Designing a nanobody against a ribosomal RNA dimethyltransferase

The nanobody covers a patch of loops, strands and helices where hydrophobic side chains lie beside asparagines and basic residues. This surface belongs to the SSU rRNA (adenine(1518)-N(6)/adenine(1519)-N(6))-dimethyltransferase of Candidatus Karelsulcia muelleri.

Target sequence: MKYAKKLGQNFLIDNNIAKKIVNALYYKKNKKSLNVLEVGAGNGILTKYLLKSKLLLIELDTLYVNILRAKFPSLKERIINLDIIKFNPLHFNLTNFILLGNFPYSVSSQILFYLLKYKEFITECVGMFPKKVADRIVNKKKRKKNISVLTILIKTYFQTKYLFTVSNSVFSPQPKIKSSVIKITRKKNISINYIILKKIVKTAFSQRRKQIKNSLNKILFDNEFISNPIFNKRVEQLSIVDFTNISRKVIKFE

Starting nanobody: EVQLVESGGGLVQPGGSLRLSCAASGFTLSVIDESWVRQAPGKGLEWIGRIDDDGDTDYNPSLKSLVTISRDNSKNTLYLQMNSLRAEDTATYYCARVYFSKDSDGNYSGFKIYWGQGTTVTVSS

Backbone model:
Amino acid sequence: MKYAKKLGQNFLIDNNIAKKIVNALYYKKNKKSLNVLEVGAGNGILTKYLLKSKLLLIELDTLYVNILRAKFPSLKERIINLDIIKFNPLHFNLTNFILLGNFPYSVSSQILFYLLKYKEFITECVGMFPKKVADRIVNKKKRKKNISVLTILIKTYFQTKYLFTVSNSVFSPQPKIKSSVIKITRKKNISINYIILKKIVKTAFSQRRKQIKNSLNKILFDNEFISNPIFNKRVEQLSIVDFTNISRKVIKFE
Amino acid sequence: EVQLVESGGGLVQPGGSLRLSCAASGFTLSVIDESWVRQAPGKGLEWIGRIDDDGDTDYNPSLKSLVTISRDNSKNTLYLQMNSLRAEDTATYYCARVYFSKDSDGNYSGFKIYWGQGTTVTVSS
């Protein structure tokens, strides 16, 4: 498969898995009609089960754009030849949509930052990720080694859930590692300032071995708050609630 | 043919209020998501909020306390009420709609996005 070698992608070929992924989408369960943005549709194995939805497709490879337009004539202008990372949903007035796709290791972090950048517009993401990436995002066993800038930011604004693991045999070309399908759903009523939180988390992780009082020493906090025992902990010892509390207490950055 | 025309912009003093209108004509489509978007000079687009076909609203959290979106279906007009305006609210304000048409089988067969021309709001003493 020349497309997969060029872009490092493995294409789902199993129709039962495709149906299972599509049936996991929010609007399928709740009969509410939402926009669906499919990323990396390839030859359209998921696409054929989405034709009754408000569907847009993002596909980087012009070859597959042409295949998709020939295969699904009703989708013509709804197939966008673009890199998802360059897609600004606001330019298309997509302000309430579901993101769907297969996300190989090479783009997994970029997709997660895309979710954070457009979290006001994306109600959920259902995606296939490499199993190790999916494990890190969901982090069900709460392992400290899986705690990172990106996972703290994602889990602040989104709920993460395993759906199922997918056999290598359902892809062509067959990958060396297993994939998992996960759901990432936007939390309601989160009032935490993303820019402030991101700065706090990045600063703390840049100095992992230091106590928080030392790693955040150039940030002005409420005087009473700086005596909190969390300032004696290291970054891996902090919960998401700890980070959101810290971000609420920022007076200014130096 | 579908047209969106914004109006109500102009010069306003800090702390003031302004109501923008977006009049729509030529609409025969059954599914509409409507938004207000703004662009400050030299900046990218900023989403203000949306209203869906059920009348449910959702807003950019940074603007939620300052703005209200409403619609008058009898006039096919979308409104943006802005209060406590600041110099940083100086921008061109656009309304936008996206439409999906359906074929005889109920499948979505068409997609159109419509933008108004924009109306300029200047907040200055």

All structures and outcomes here are computed predictions, not measurements. Numbering is sequential along each chain, not by an antibody scheme. Each trial makes substitutions in the parent sequence, the best nanobody so far.

How should we rate S35K with S109N? In CDR1, S35 hydrogen bonds to target N93 and T95, while S109 in CDR3 grazes target S74, E77 and R78. Very harmful, the prediction says. No reliable complex emerges, perhaps because lysine is too long for serine's place, though either substitution could be responsible.

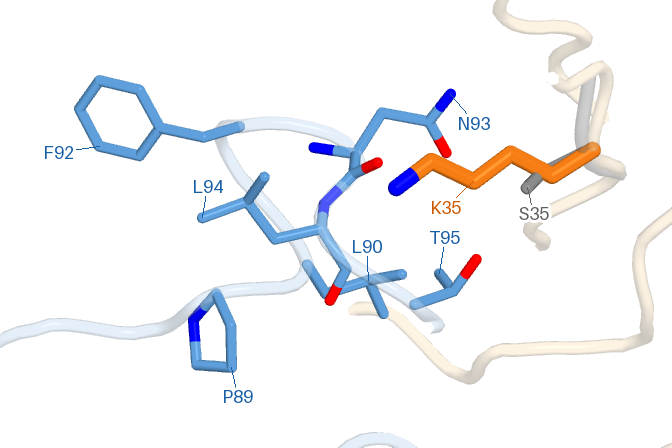
S35K overlaid on the parent pose near target N93 and T95, with the old side chain gray, the new one orange and target residues blue. In every panel, a dashed line is a polar contact in that particular model; only those that persist from model to model count as bonds in the text.

Does F100Q with F111M make a stronger binder? In CDR3, F100 rests against target K54 and R78, and F111 against target L56, R78 and F92. No, it is predicted to be far weaker. Its placement is uncertain, and one or both rings may supply packing that flexible chains cannot.

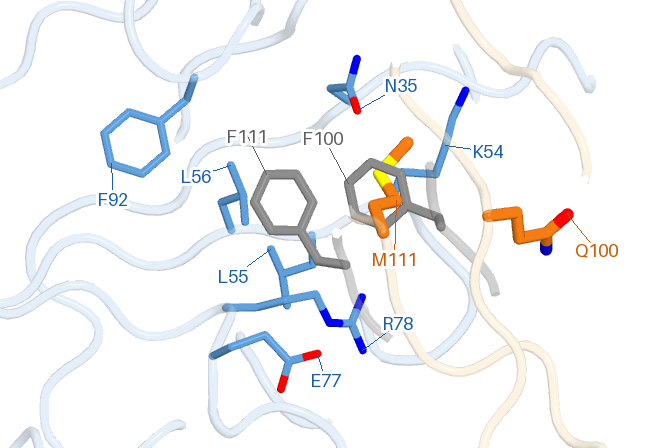
F100Q and F111M overlaid on the parent pose near target K54, L56, R78 and F92.

Does N107Y with S109T reduce affinity? In CDR3, N107 hydrogen bonds to target K52, and S109 skims target S74, E77 and R78. No, predicted affinity rises, and this becomes the parent sequence. Y107 lies against target L51 and K52, T109 stays peripheral, and binder D105 loses its backbone hydrogen bond to target K52. The ring plausibly gains by covering nonpolar carbons, although threonine may contribute.

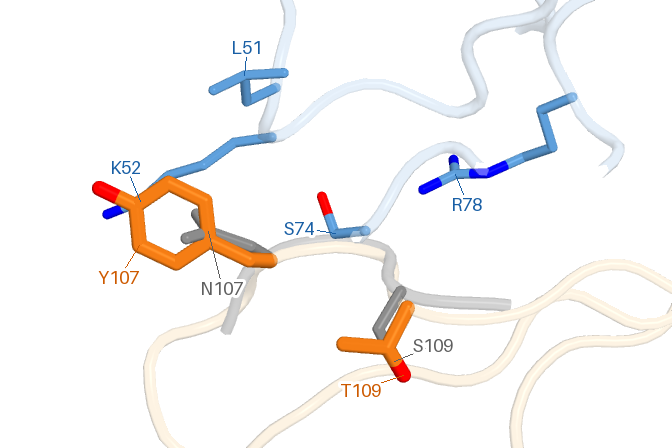
N107Y and S109T with target L51, K52, S74 and R78.

Should R50H with G106D be avoided? In CDR2, R50 hydrogen bonds to the backbone of target T95 and presses against T95 and N96, close to the target's similarly charged R186. G106 brushes target K52. Yes, predicted binding drops sharply. No dependable pose is found, and histidine may be too short to replace arginine's contacts.

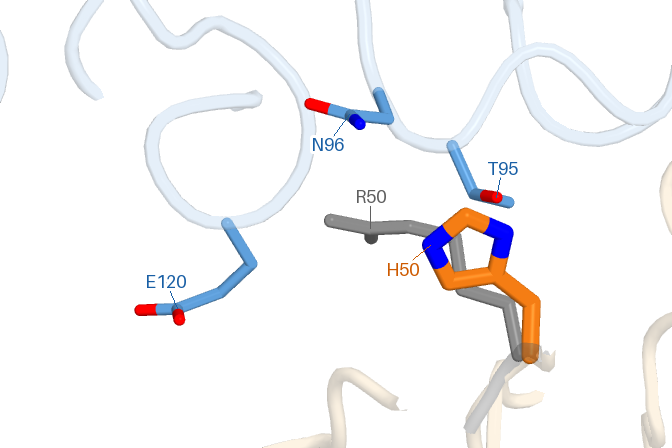
R50H overlaid on the parent pose near target T95, N96 and E120.

What do we make of S35L with R97E? S35 now hydrogen bonds to target N93, which R97 in CDR3 only grazes. The pair is predicted to be very harmful, leaving the complex unresolved. Leucine cannot make serine's side-chain hydrogen bond, though the charge reversal may also matter.

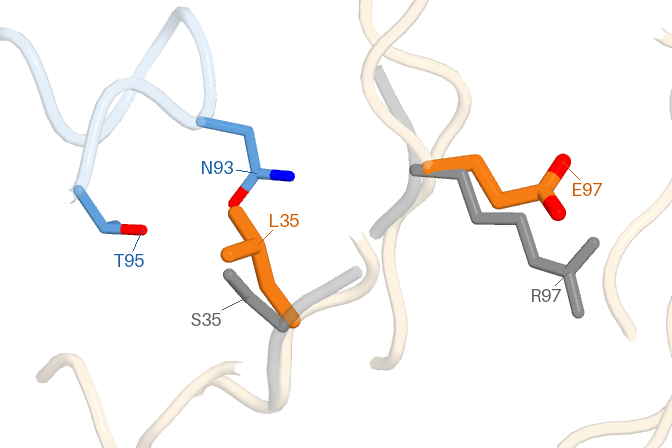
S35L and R97E overlaid on the parent pose near target N93 and T95.

Is a variant with D33E and I113R stronger than the parent sequence? D33 in CDR1 lightly contacts target N35, K54 and N93, and I113 in CDR3 leans on target F92. No, it is computed to be much weaker. Without a trustworthy pose, we can only suspect crowding by glutamate or an unwelcome charge beside the target's ring.

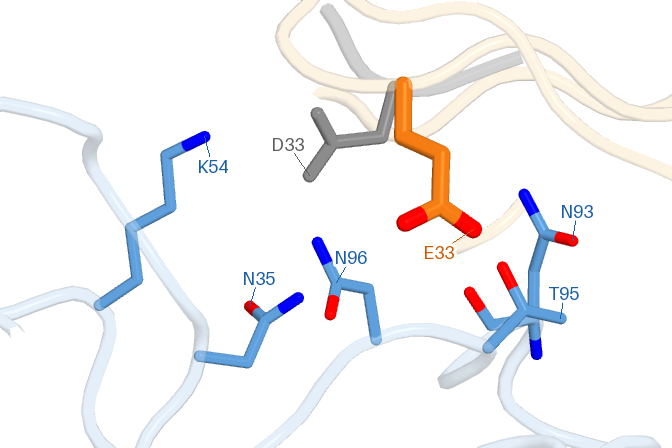
D33E overlaid on the parent pose near target N35, K54 and N93.

Does D58P with F111Y lower affinity? D58 in CDR2 just reaches target R186, and F111 sits against target L56, R78 and F92. Yes, predicted affinity falls. P58 meets target N96, while Y111 contacts target L56, E77 and R78 and hydrogen bonds to the backbone of F92. Among other shifts, binder D53 gains a salt bridge to target K54, while binder D52 loses one to target K32. These mixed changes do not clearly explain the decline.

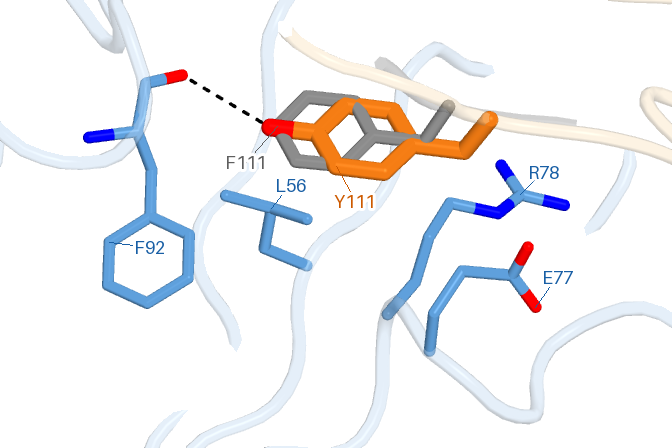
F111Y with target L56, E77, R78 and F92.

Should we steer clear of R50Q with F111V? R50 holds target T95 and N96, and F111 covers target L56, R78 and F92. Yes, modelled binding drops steeply. The nanobody has no convincing placement, possibly because the smaller side chains cannot span these contacts.

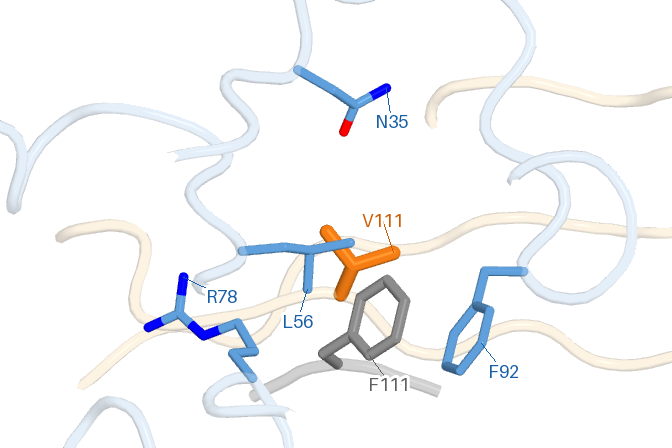
F111V overlaid on the parent pose near target L56, R78 and F92.

How does R50S with Y108F rate? R50 engages target T95 and N96, while Y108 in CDR3 lies along target K52, S53 and K54 and makes a backbone hydrogen bond to R78. Very harmful, by prediction. The pose is uncertain, and losing most of arginine seems a larger disturbance than losing a hydroxyl.

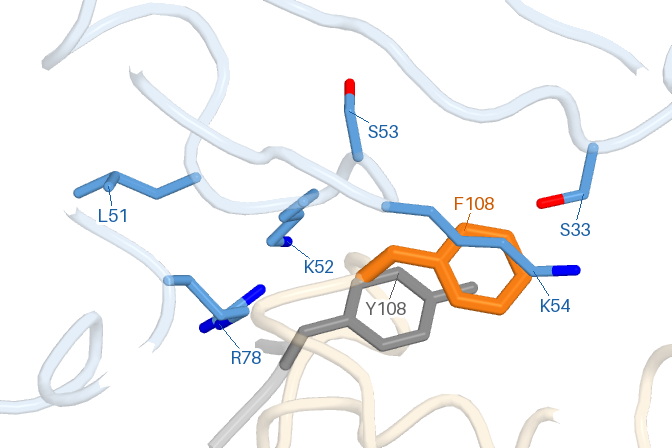
Y108F overlaid on the parent pose near target S33, K52, S53 and K54.

Does Y108F with I113N bind more strongly? Y108 lines target K52 through K54, and I113 touches target F92. No, predicted binding is about equivalent, and the parent sequence stays. F108 keeps tyrosine's contacts, while N113 meets target F92 and N93 and hydrogen bonds to the backbone of H91. Binder S35 loses its bond to target N93, so gains and losses may cancel.

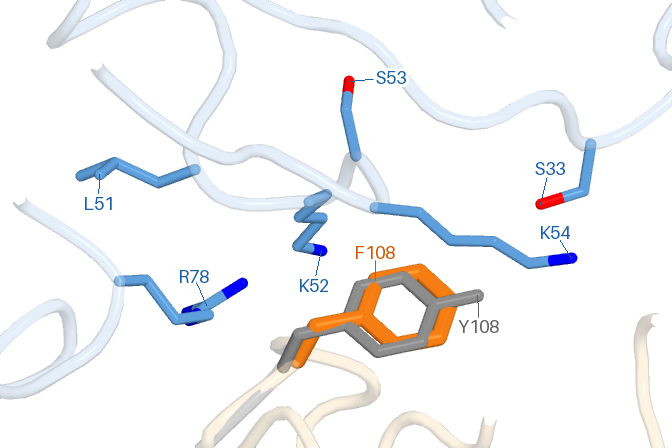
Y108F with target K52, S53, K54 and R78.

Does R50Y with D105V cost affinity? R50 bonds to the backbone of target T95, and D105 in CDR3 skims target K52. Yes, predicted affinity falls greatly, with no reliable pose. A ring may be a poor substitute for arginine's flexible reach, although valine's effect is not isolated.

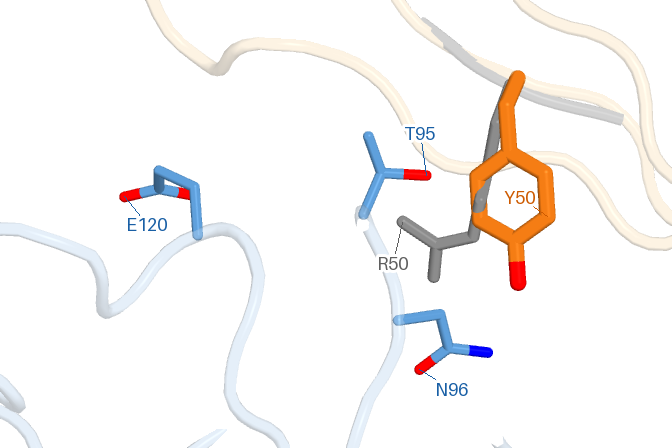
R50Y overlaid on the parent pose near target T95, N96 and E120.

Should R50Y be avoided when paired with F111L? The original residues contact target T95 and N96, and target L56, R78 and F92, respectively. Yes, computed binding is far poorer, and the arrangement is uncertain. R50Y is the recurring suspect, but leucine may also cover less surface than phenylalanine.

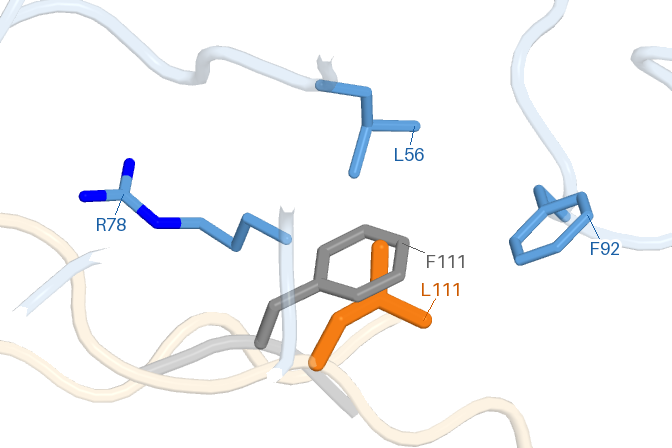
F111L with target L56, R78 and F92.

How would you judge Y108F with T109A? Y108 runs along target K52 through K54, and T109 brushes target S74 and R78. Very harmful, according to the prediction, with no credible complex. Since Y108F is tolerated alongside I113N, suspicion falls on T109A or the combination, though threonine's faint contacts do not explain such a loss.

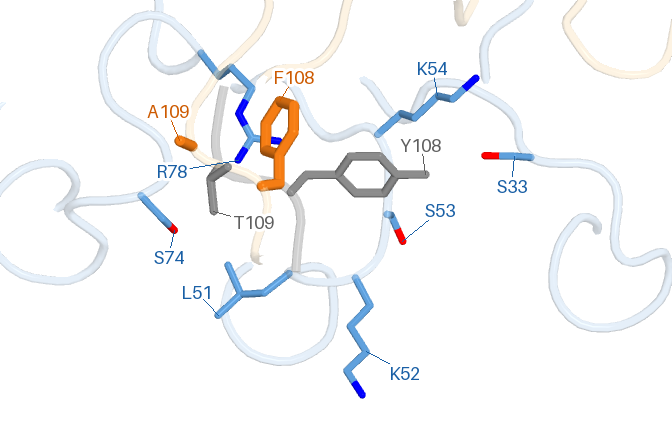
Y108F and T109A overlaid on the parent pose near target K52, K54, S74 and R78.

Do V31Q and V98N give a stronger binder? V31 in CDR1 grazes target K54, and V98 in CDR3 rests on target N93. Yes, predicted binding is stronger, and both are kept. Q31 remains marginal, while N98 hydrogen bonds to the backbones of target F92 and N93 and to the N93 side chain. Binder D33 and Y108 regain hydrogen bonds to target N35 and S33, while binder F100 and F111 lose packing against target N35 and F92, respectively. The amide at 98, both donor and acceptor, is the likelier contributor, though it is not tested alone.

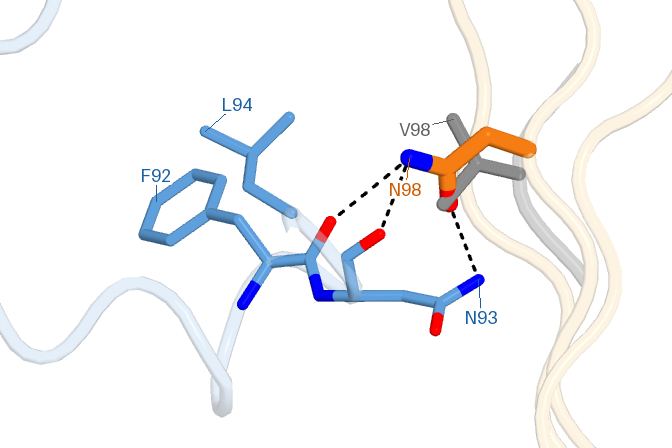
V98N with target F92, N93 and L94.

The best design carries V31Q, V98N, N107Y and S109T, and is predicted to bind far better than the start, with a confidently modelled interface.

Final nanobody: EVQLVESGGGLVQPGGSLRLSCAASGFTLSQIDESWVRQAPGKGLEWIGRIDDDGDTDYNPSLKSLVTISRDNSKNTLYLQMNSLRAEDTATYYCARNYFSKDSDGYYTGFKIYWGQGTTVTVSS

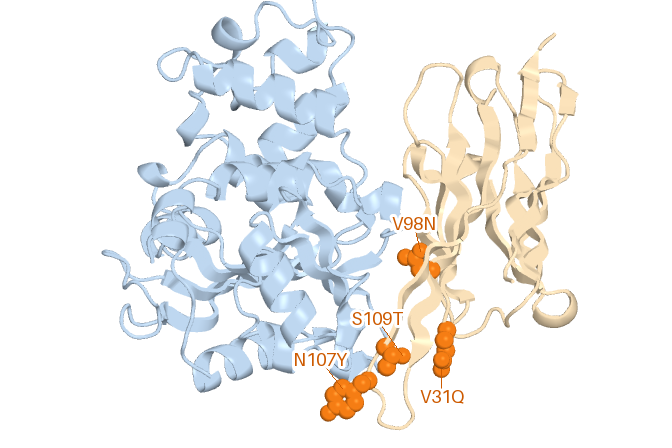
The final complex, with the target pale blue, the binder pale orange and side chains that differ from the start as orange spheres.

What, then, does this target want? The predictions favor compact hydrogen bonding side chains at binder 35 and 98, facing target N93, and arginine at binder 50 against target T95 and N96, despite the nearby positive charge. They favor aromatic rings in CDR3: F100 and F111 around target R78, and Y107 and Y108 along target L51 through K54. In the final model, the untested framework residues V37, L45 and W47 cover target L90, while binder D52, D56 and D58 pair with target K32 and R186.

The predictions argue against bulk at binder 35, replacing R50 or F111, and trimming T109 to alanine. Because every substitution comes paired with another, each of these preferences remains an inference.